The target was a chalcone isomerase family protein.

Target sequence: MRSALLALLLFLLLPLTARAEGTGELPAEIRDAGDWQLKGSARLRVYLFHVYDGALWAPDGEWGWEQPFVLDFKYARNLKGEDIAERGAKEMKELGHCDLLEDCWLDEQKQAFPDVSDGDRITGWYRPGESVRFYFNGEFRHEVDDPDFARPFFEIWLSEHTTAPAFRRRLLGK

Starting binder sequence: SKEIEFLMRVAKDVKEQGVKTVAQAREVLRKVGEEFKSDGIDIPVEEPPDEEIQNFLNKMTPIGDKYFGN

Predicted starting complex, target first:
């Protein structure tokens, strides 16, 4: 009885927050494609309102644009997918992508982003030179099969010129 | 919305109190947050890192100047 209680207390003292660092919540296709290690995680706030938590997964824990990686977002608010997509296109334009003459893949992003509620997850898989694959709550949703989209999209969070430099730093484990 | 009301109230207090430091900004956020919570509105701004509070203060100062300045 006391030994079981002590073992339970030791289990509770283990970093259960580290359970969010395991790959178990990544889509099965992604888990099967590589040996992903958590690089870092961060909370995004806009005017201090919690919007989502992000986690960056990279092969062997090494992030770079020449390698695949995964951004996994757990939303903390109800958002319209169309608003998410429009924000993404705007952020990419502000980073200098897409020129003013293009929609900046807005239609592709509208297909990638459903409406979300608090606790929903969207996972983006960066496949350099190939595509970006999007998953909603672990299920495949959409692929942008355009290698020119992949880096500009993920630069929203990972560019040195991101509007969220603290979030970027934490995603990179810094 | 309640978020906009919160932000405008914080911007007003930042301007009126001459808030310049993270510690002062945290105190404004705490006090305004308590007032909103007493009205049944939970604004979860508790415990952001100092750099996020500084960035927030940088955004609130011009809003306070524009709408509540002389």
């Amino acid at each position: 009885m006391r030994s079981a209680l002590l073992a339970l207390l030791l289990f509770l003292l283990l970093p259960l927050t580290a359970r969010a660092e395991g790959t178990g919540e990544l889509p099965a296709e992604i888990r099967d494609a590589g040996d992903w290690q958590l690089k870092g995680s961060a909370r995004l706030r806009v005017y201090l309102f919690h919007v989502y938590d992000g986690a960056l997964w990279a092969p062997d824990g090494e992030w770079g644009w020449e390698q695949p990686f995964v951004l996994d977002f757990k939303y903390a608010r109800n958002l319209k997918g169309e608003d998410i997509a429009e924000r993404g296109a705007k952020e990419m334009k502000e980073l200098g992508h897409c020129d003013l003459l293009e929609d900046c893949w807005l239609d592709e992003q509208k297909q990638a982003f459903p409406d979300v509620s608090d606790g929903d997850r969207i996972t983006g898989w960066y496949r350099p030179g190939e595509s970006v694959r999007f998953y909603f709550n672990g299920e495949f949703r959409h692929e942008v099969d355009d290698p020119d989209f992949a880096r500009p999209f993920f630069e929203i969070w990972l560019s040195e010129h991101t509007t969220a430099p603290a979030f970027r730093r934490r995603l990179l484990g810094k | 919305s309640k978020e906009i009301e919160f932000l405008m109230r914080v911007a007003k207090d930042v301007k009126e109190q001459g808030v310049k430091t993270v510690a002062q900004a945290r105190e404004v956020l705490r006090k305004v947050g308590e007032e909103f919570k007493s009205d049944g509105i939970d604004i979860p701004v508790e415990e952001p890192p100092d750099e996020e509070i500084q960035n927030f203060l940088n955004k609130m100062t011009p809003i306070g100047d524009k709408y509540f300045g002389n």

All structures and effects on binding described here are a prediction model's presumably reasonable estimates, and none was measured.

Round 1 introduced E46D in the binder loop between helices 2 and 3, and predicted binding improved. E46 had made no lasting contact with the target, whereas D46 formed salt bridges with target R43 and R45. The shorter side chain probably held its negative charge in a better place to meet these arginines. Although binder F6 lost its packing against target F49, the substitution was carried forward.

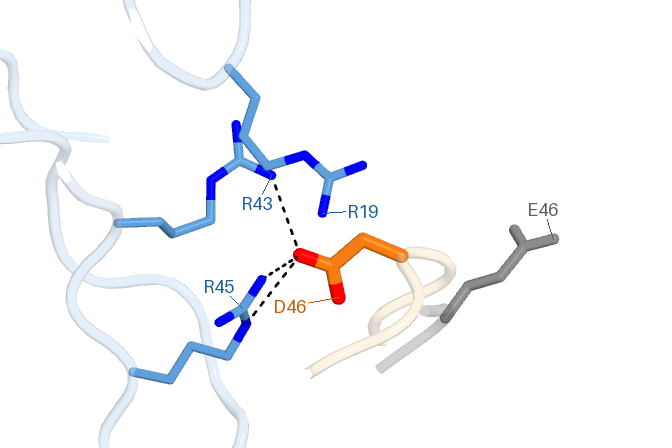
E46D beside target R19, R43 and R45, with the old side chain in gray, the new one in orange and target residues in blue. Here and below, any dashes link polar atoms that lie close in one sampled model; the text counts only contacts that most of the models share.

In round 2, E3R in helix 1 caused a large predicted loss relative to the best design so far. Binder E3 had rested against target F49 and formed a salt bridge with target R77. With arginine there, the binder could not be placed reliably on the target. Reversing the charge likely turned an attraction to R77 into a repulsion, and E3 was retained.

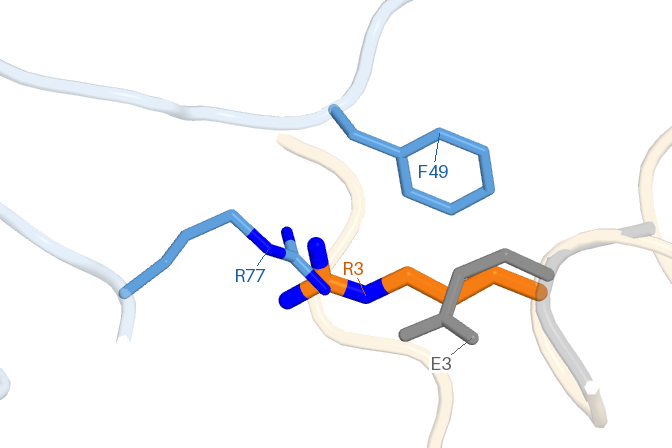
E3R overlaid on the earlier design's pose, with target F49 and R77.

Round 3 tested the loop substitution P49E, which lowered predicted affinity. Binder P49 had only grazed target R45 and R170, while E49 lay against R170 and formed a salt bridge with it. The added contact did not explain the loss. One possibility is that the rigidity proline gave the loop was worth more than the new charge pair. The proline stayed.

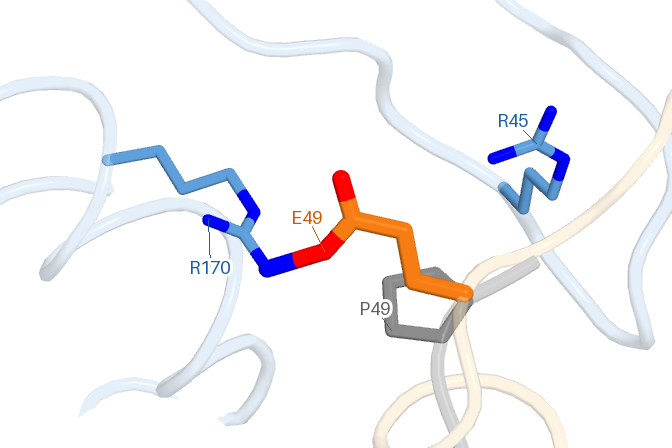
P49E with target R45 and R170.

With F6R in helix 1, in round 4, the modelled interaction became much weaker. Binder F6 had been only marginally in touch with target F49 in the best design so far, yet the variant had no dependable binding arrangement and was discarded. A positive charge may have been poorly suited to a site near that aromatic ring, on a target surface already rich in arginine.

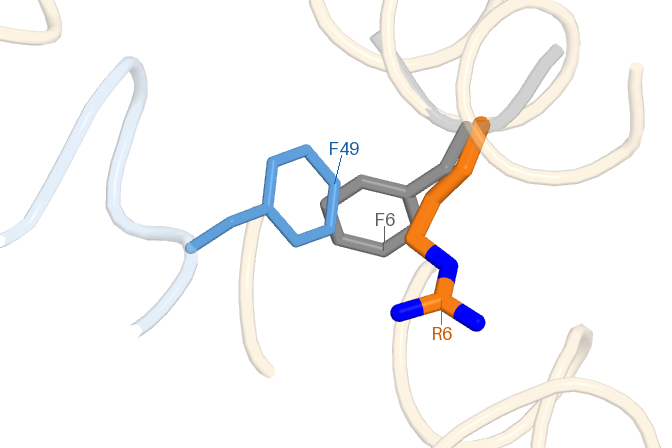
F6R superimposed on the earlier design's pose, next to target F49.

Round 5 combined D46W in the loop with F56M and K59Y in helix 3, and predicted binding was greatly reduced. Binder D46 had paired with target R43 and R45, binder F56 had packed against target Y47 and L48, and binder K59 had leaned on the same tyrosine. No convincing complex emerged for the variant. Because charge pairing and packing were altered together, no single substitution could be blamed, and none was kept.

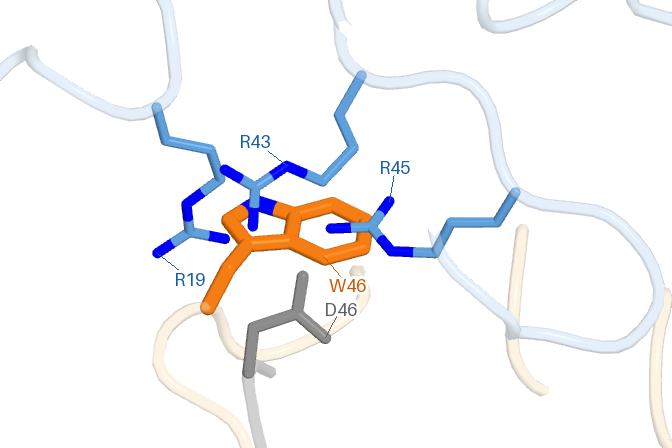
D46W placed on the earlier design's pose, with target R19, R43 and R45.

Round 6 made the single substitution F56V, and predicted affinity fell sharply. The binder's phenylalanine had covered target Y47 and L48, and with valine the binder's position became uncertain. Valine is also hydrophobic, but it presumably lacked the reach and flat surface to span both residues. F56 remained.

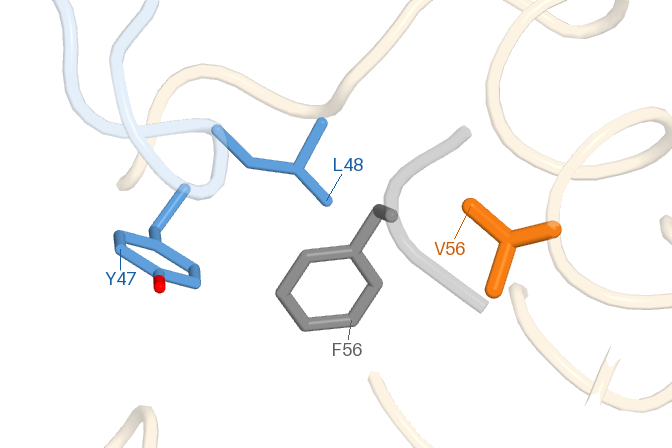
F56V overlaid on the earlier design's pose, with target Y47 and L48.

The loop substitution E47M, in round 7, gave a large predicted loss and was dropped. Binder E47 had no persistent partner on the target, and the methionine variant could not be positioned with confidence, so the contacts offered no explanation. Removing a negative charge near an arginine-rich surface, or shifting the loop's preferred shape, might have been responsible.

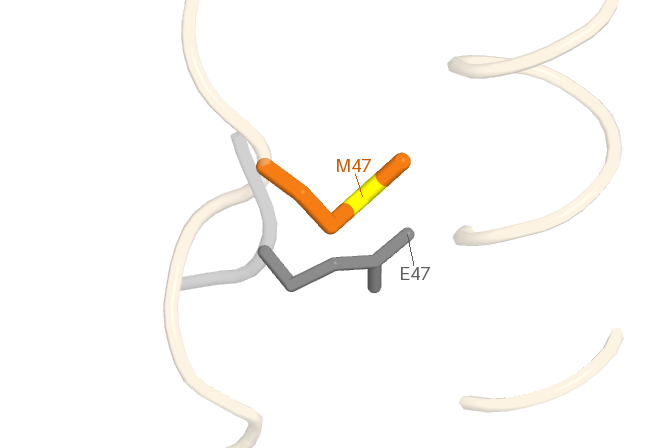
E47M, with no target residue near enough to be shown.

In round 8, F56L left the modelled interaction much weaker. The packing of binder F56 against target Y47 and L48 gave way to an unreliable prediction of the complex. Leucine is larger than valine but also failed to replace the ring, suggesting that hydrophobic character alone was insufficient here. The substitution was not kept.

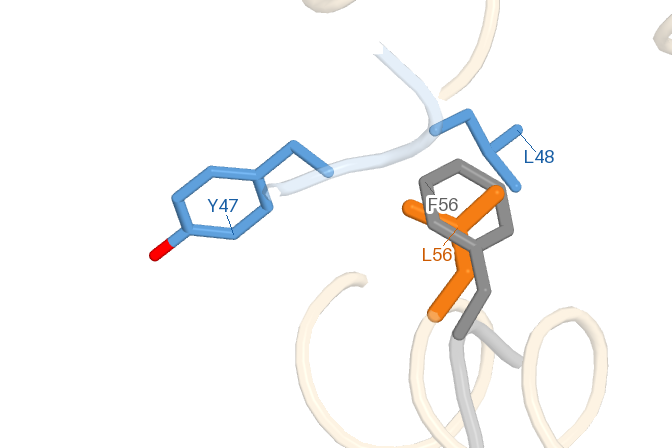
F56L with target Y47 and L48.

Round 9 tried F6L, and predicted binding was essentially unchanged. Like the phenylalanine, binder L6 only brushed target F49. Elsewhere, binder I43 and P44 gained packing against target L48, and binder E47 gained a salt bridge to target R43, while binder D46 lost its bridge to target R45. Taken with F6R, this suggested that the position tolerated another hydrophobic residue far better than a positive one. The best design so far kept F6.

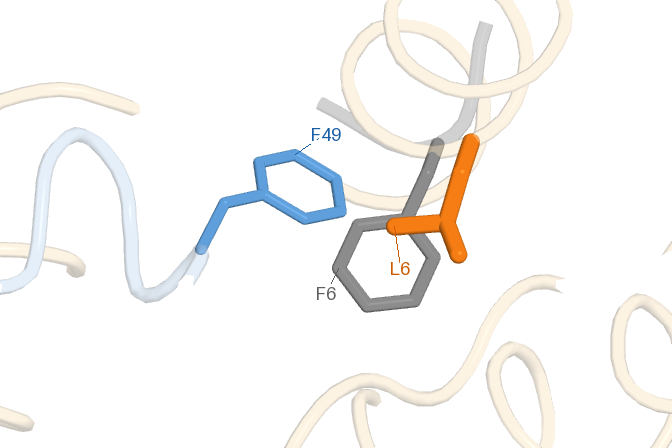
F6L beside target F49.

Round 10 placed P48I in the loop, and predicted affinity was higher. Binder I48 packed against target R45 and L48, as the proline had, but the surrounding contacts shifted. Binder F6 and I41 now met target F49, and binder I43 reached target L48, although binder D46 lost its salt bridge to target R45. Isoleucine may have let the loop settle more closely around the target's hydrophobic residues. P48I was carried forward with E46D.

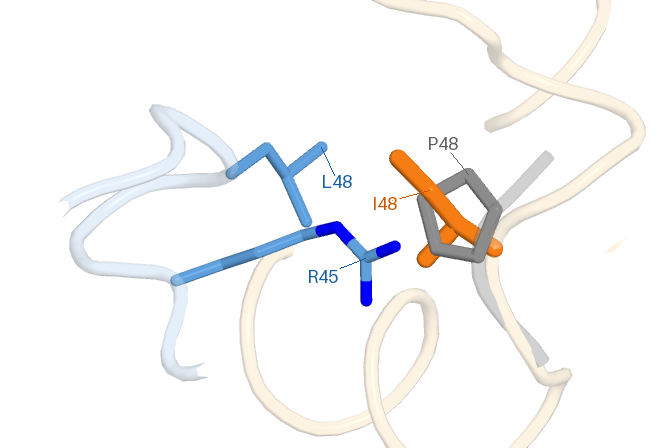
P48I with target R45 and L48.

I48Y followed in round 11 and strongly reduced predicted binding. Binder Y48 preserved the packing against target R45 and L48 and added a hydrogen bond to the backbone of that leucine. However, binder E52 lost its salt bridge with target R170. The bulky ring may have displaced neighbouring parts of the interface at a cost the hydrogen bond could not repay, and the isoleucine was retained.

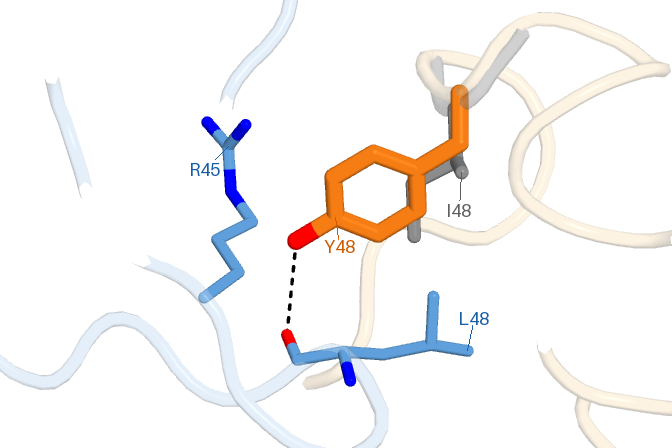
I48Y with target R45 and L48, the old binder superimposed on the new pose.

Round 12 examined F56I, which produced a large predicted loss. Binder I56 still touched target Y47 and L48, but nearby binder I53 no longer packed against target L48. Valine, leucine and isoleucine had now each fallen well short of phenylalanine, pointing to a need for its broad aromatic surface. F56 stayed in place.

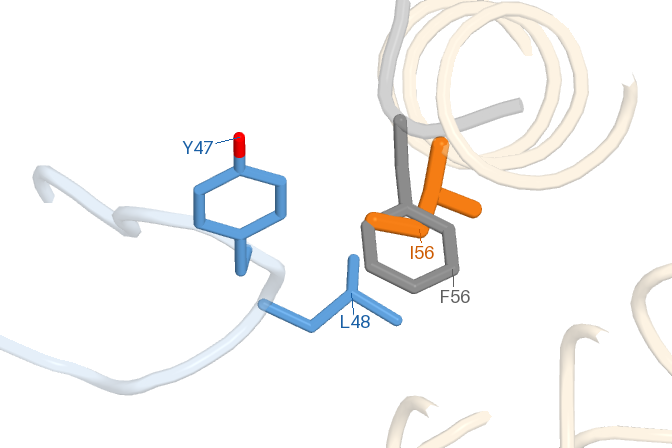
F56I with target Y47 and L48.

The modelled interaction got weaker with I48L in round 13. The binder's new leucine contacted target R45 and L48, as the isoleucine had, but binder I53 lost its hold on target L48. Since the two side chains are the same size, the position of the branch probably mattered. Isoleucine, which seemed to fit better than proline, tyrosine or leucine, was kept.

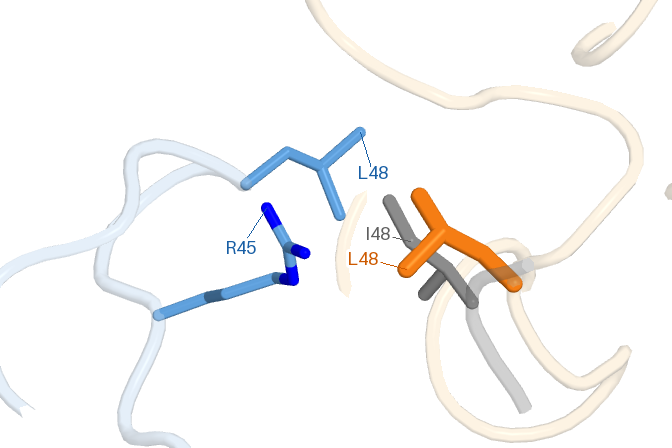
Binder substitution I48L with target R45 and L48.

Round 14 brought together S1D at the N terminus, V32T in helix 2 and N55D in helix 3, and the result was a predicted gain. None of these binder positions made a stable target contact before or after, so direct contacts did not account for it. The extra negative charge may have complemented the target's arginines, or the binder's own fold may have benefited. Their separate contributions were unknown, and all three were carried forward.

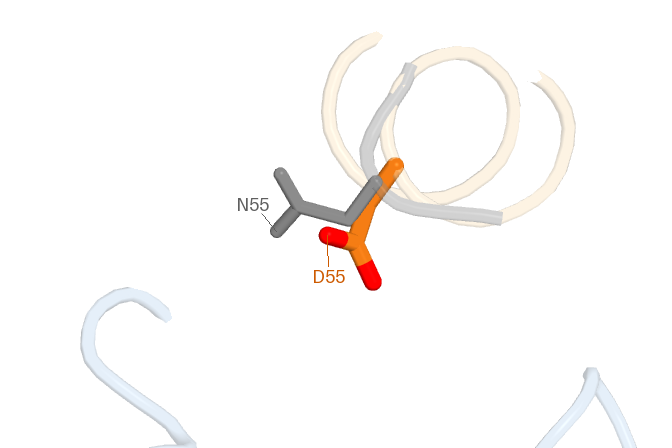
N55D, with no target residue close enough to appear.

In round 15, I43Y in the loop was combined with E51V and F56L in helix 3, and predicted affinity was much lower. Binder I43 had packed against target L48 and F49, binder E51 had bridged to target R169 and R170, and binder F56 had sat against target Y47 and L48. The variant yielded no trustworthy complex and was set aside. F56L alone had been very costly in an earlier design and might have sufficed, so the other two substitutions could not be judged.

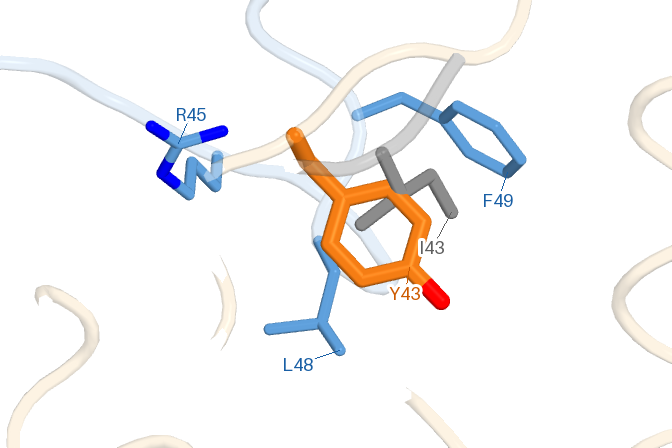
I43Y with target R45, L48 and F49.

Round 16 tested E51G, and predicted binding was reduced. The salt bridges from binder E51 to target R169 and R170 disappeared, and glycine made no consistent contact in their place. The lost charge pairing was the likeliest cause, though glycine may also have loosened helix 3. E51 was retained.

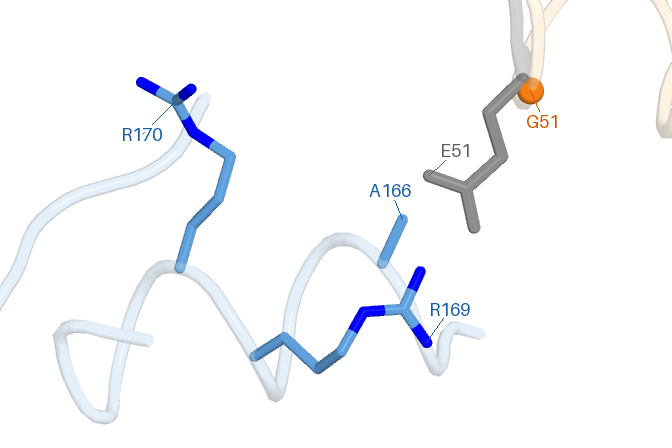
E51G with target A166, R169 and R170.

The best design overall came from round 14 and carried S1D, V32T, E46D, P48I and N55D. Its predicted binding was much stronger than that of the starting design, and its interface was modelled with confidence.

Final binder sequence: DKEIEFLMRVAKDVKEQGVKTVAQAREVLRKTGEEFKSDGIDIPVDEIPDEEIQDFLNKMTPIGDKYFGN

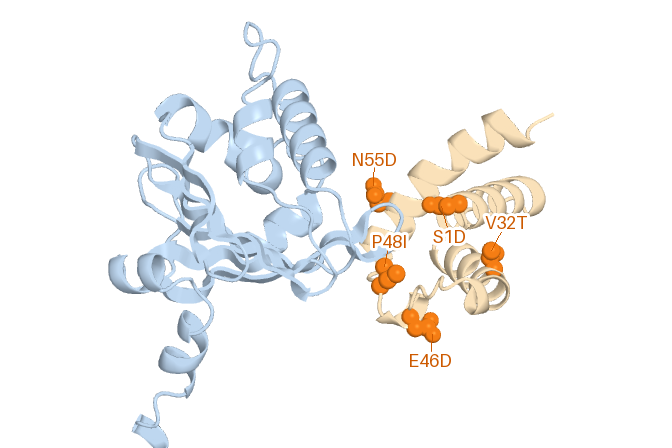
The whole final complex, with the target in pale blue, the binder in pale orange and side chains that differ from the start as orange spheres.

The predictions favored a binder that surrounded the target loop residues Y47, L48 and F49 with nonpolar surface. Target Y47 was met by binder L7, F56, K59 and M60; target L48 by binder L29, I43, I48, I53 and F56; and target F49 by binder E3, F6, L7, I41 and I43. Among the binder positions varied individually, 56 did best with aromatic phenylalanine and 48 with β-branched isoleucine, while 6 accepted either phenylalanine or leucine.

Around this patch, the predictions favored acidic binder residues facing target arginines: E3 with R77, E51 with R169 and R170, and E52 with R45 and R170. Aspartate was preferred to glutamate at binder position 46, although its salt bridges were not among the final design's steady contacts. The changes to avoid for predicted binding were arginine at binder positions 3 or 6, aliphatic replacements for F56, tyrosine or leucine at 48, methionine at 47 and glycine at 51. An added salt bridge or hydrogen bond, as with P49E and I48Y, was not enough to secure a predicted gain.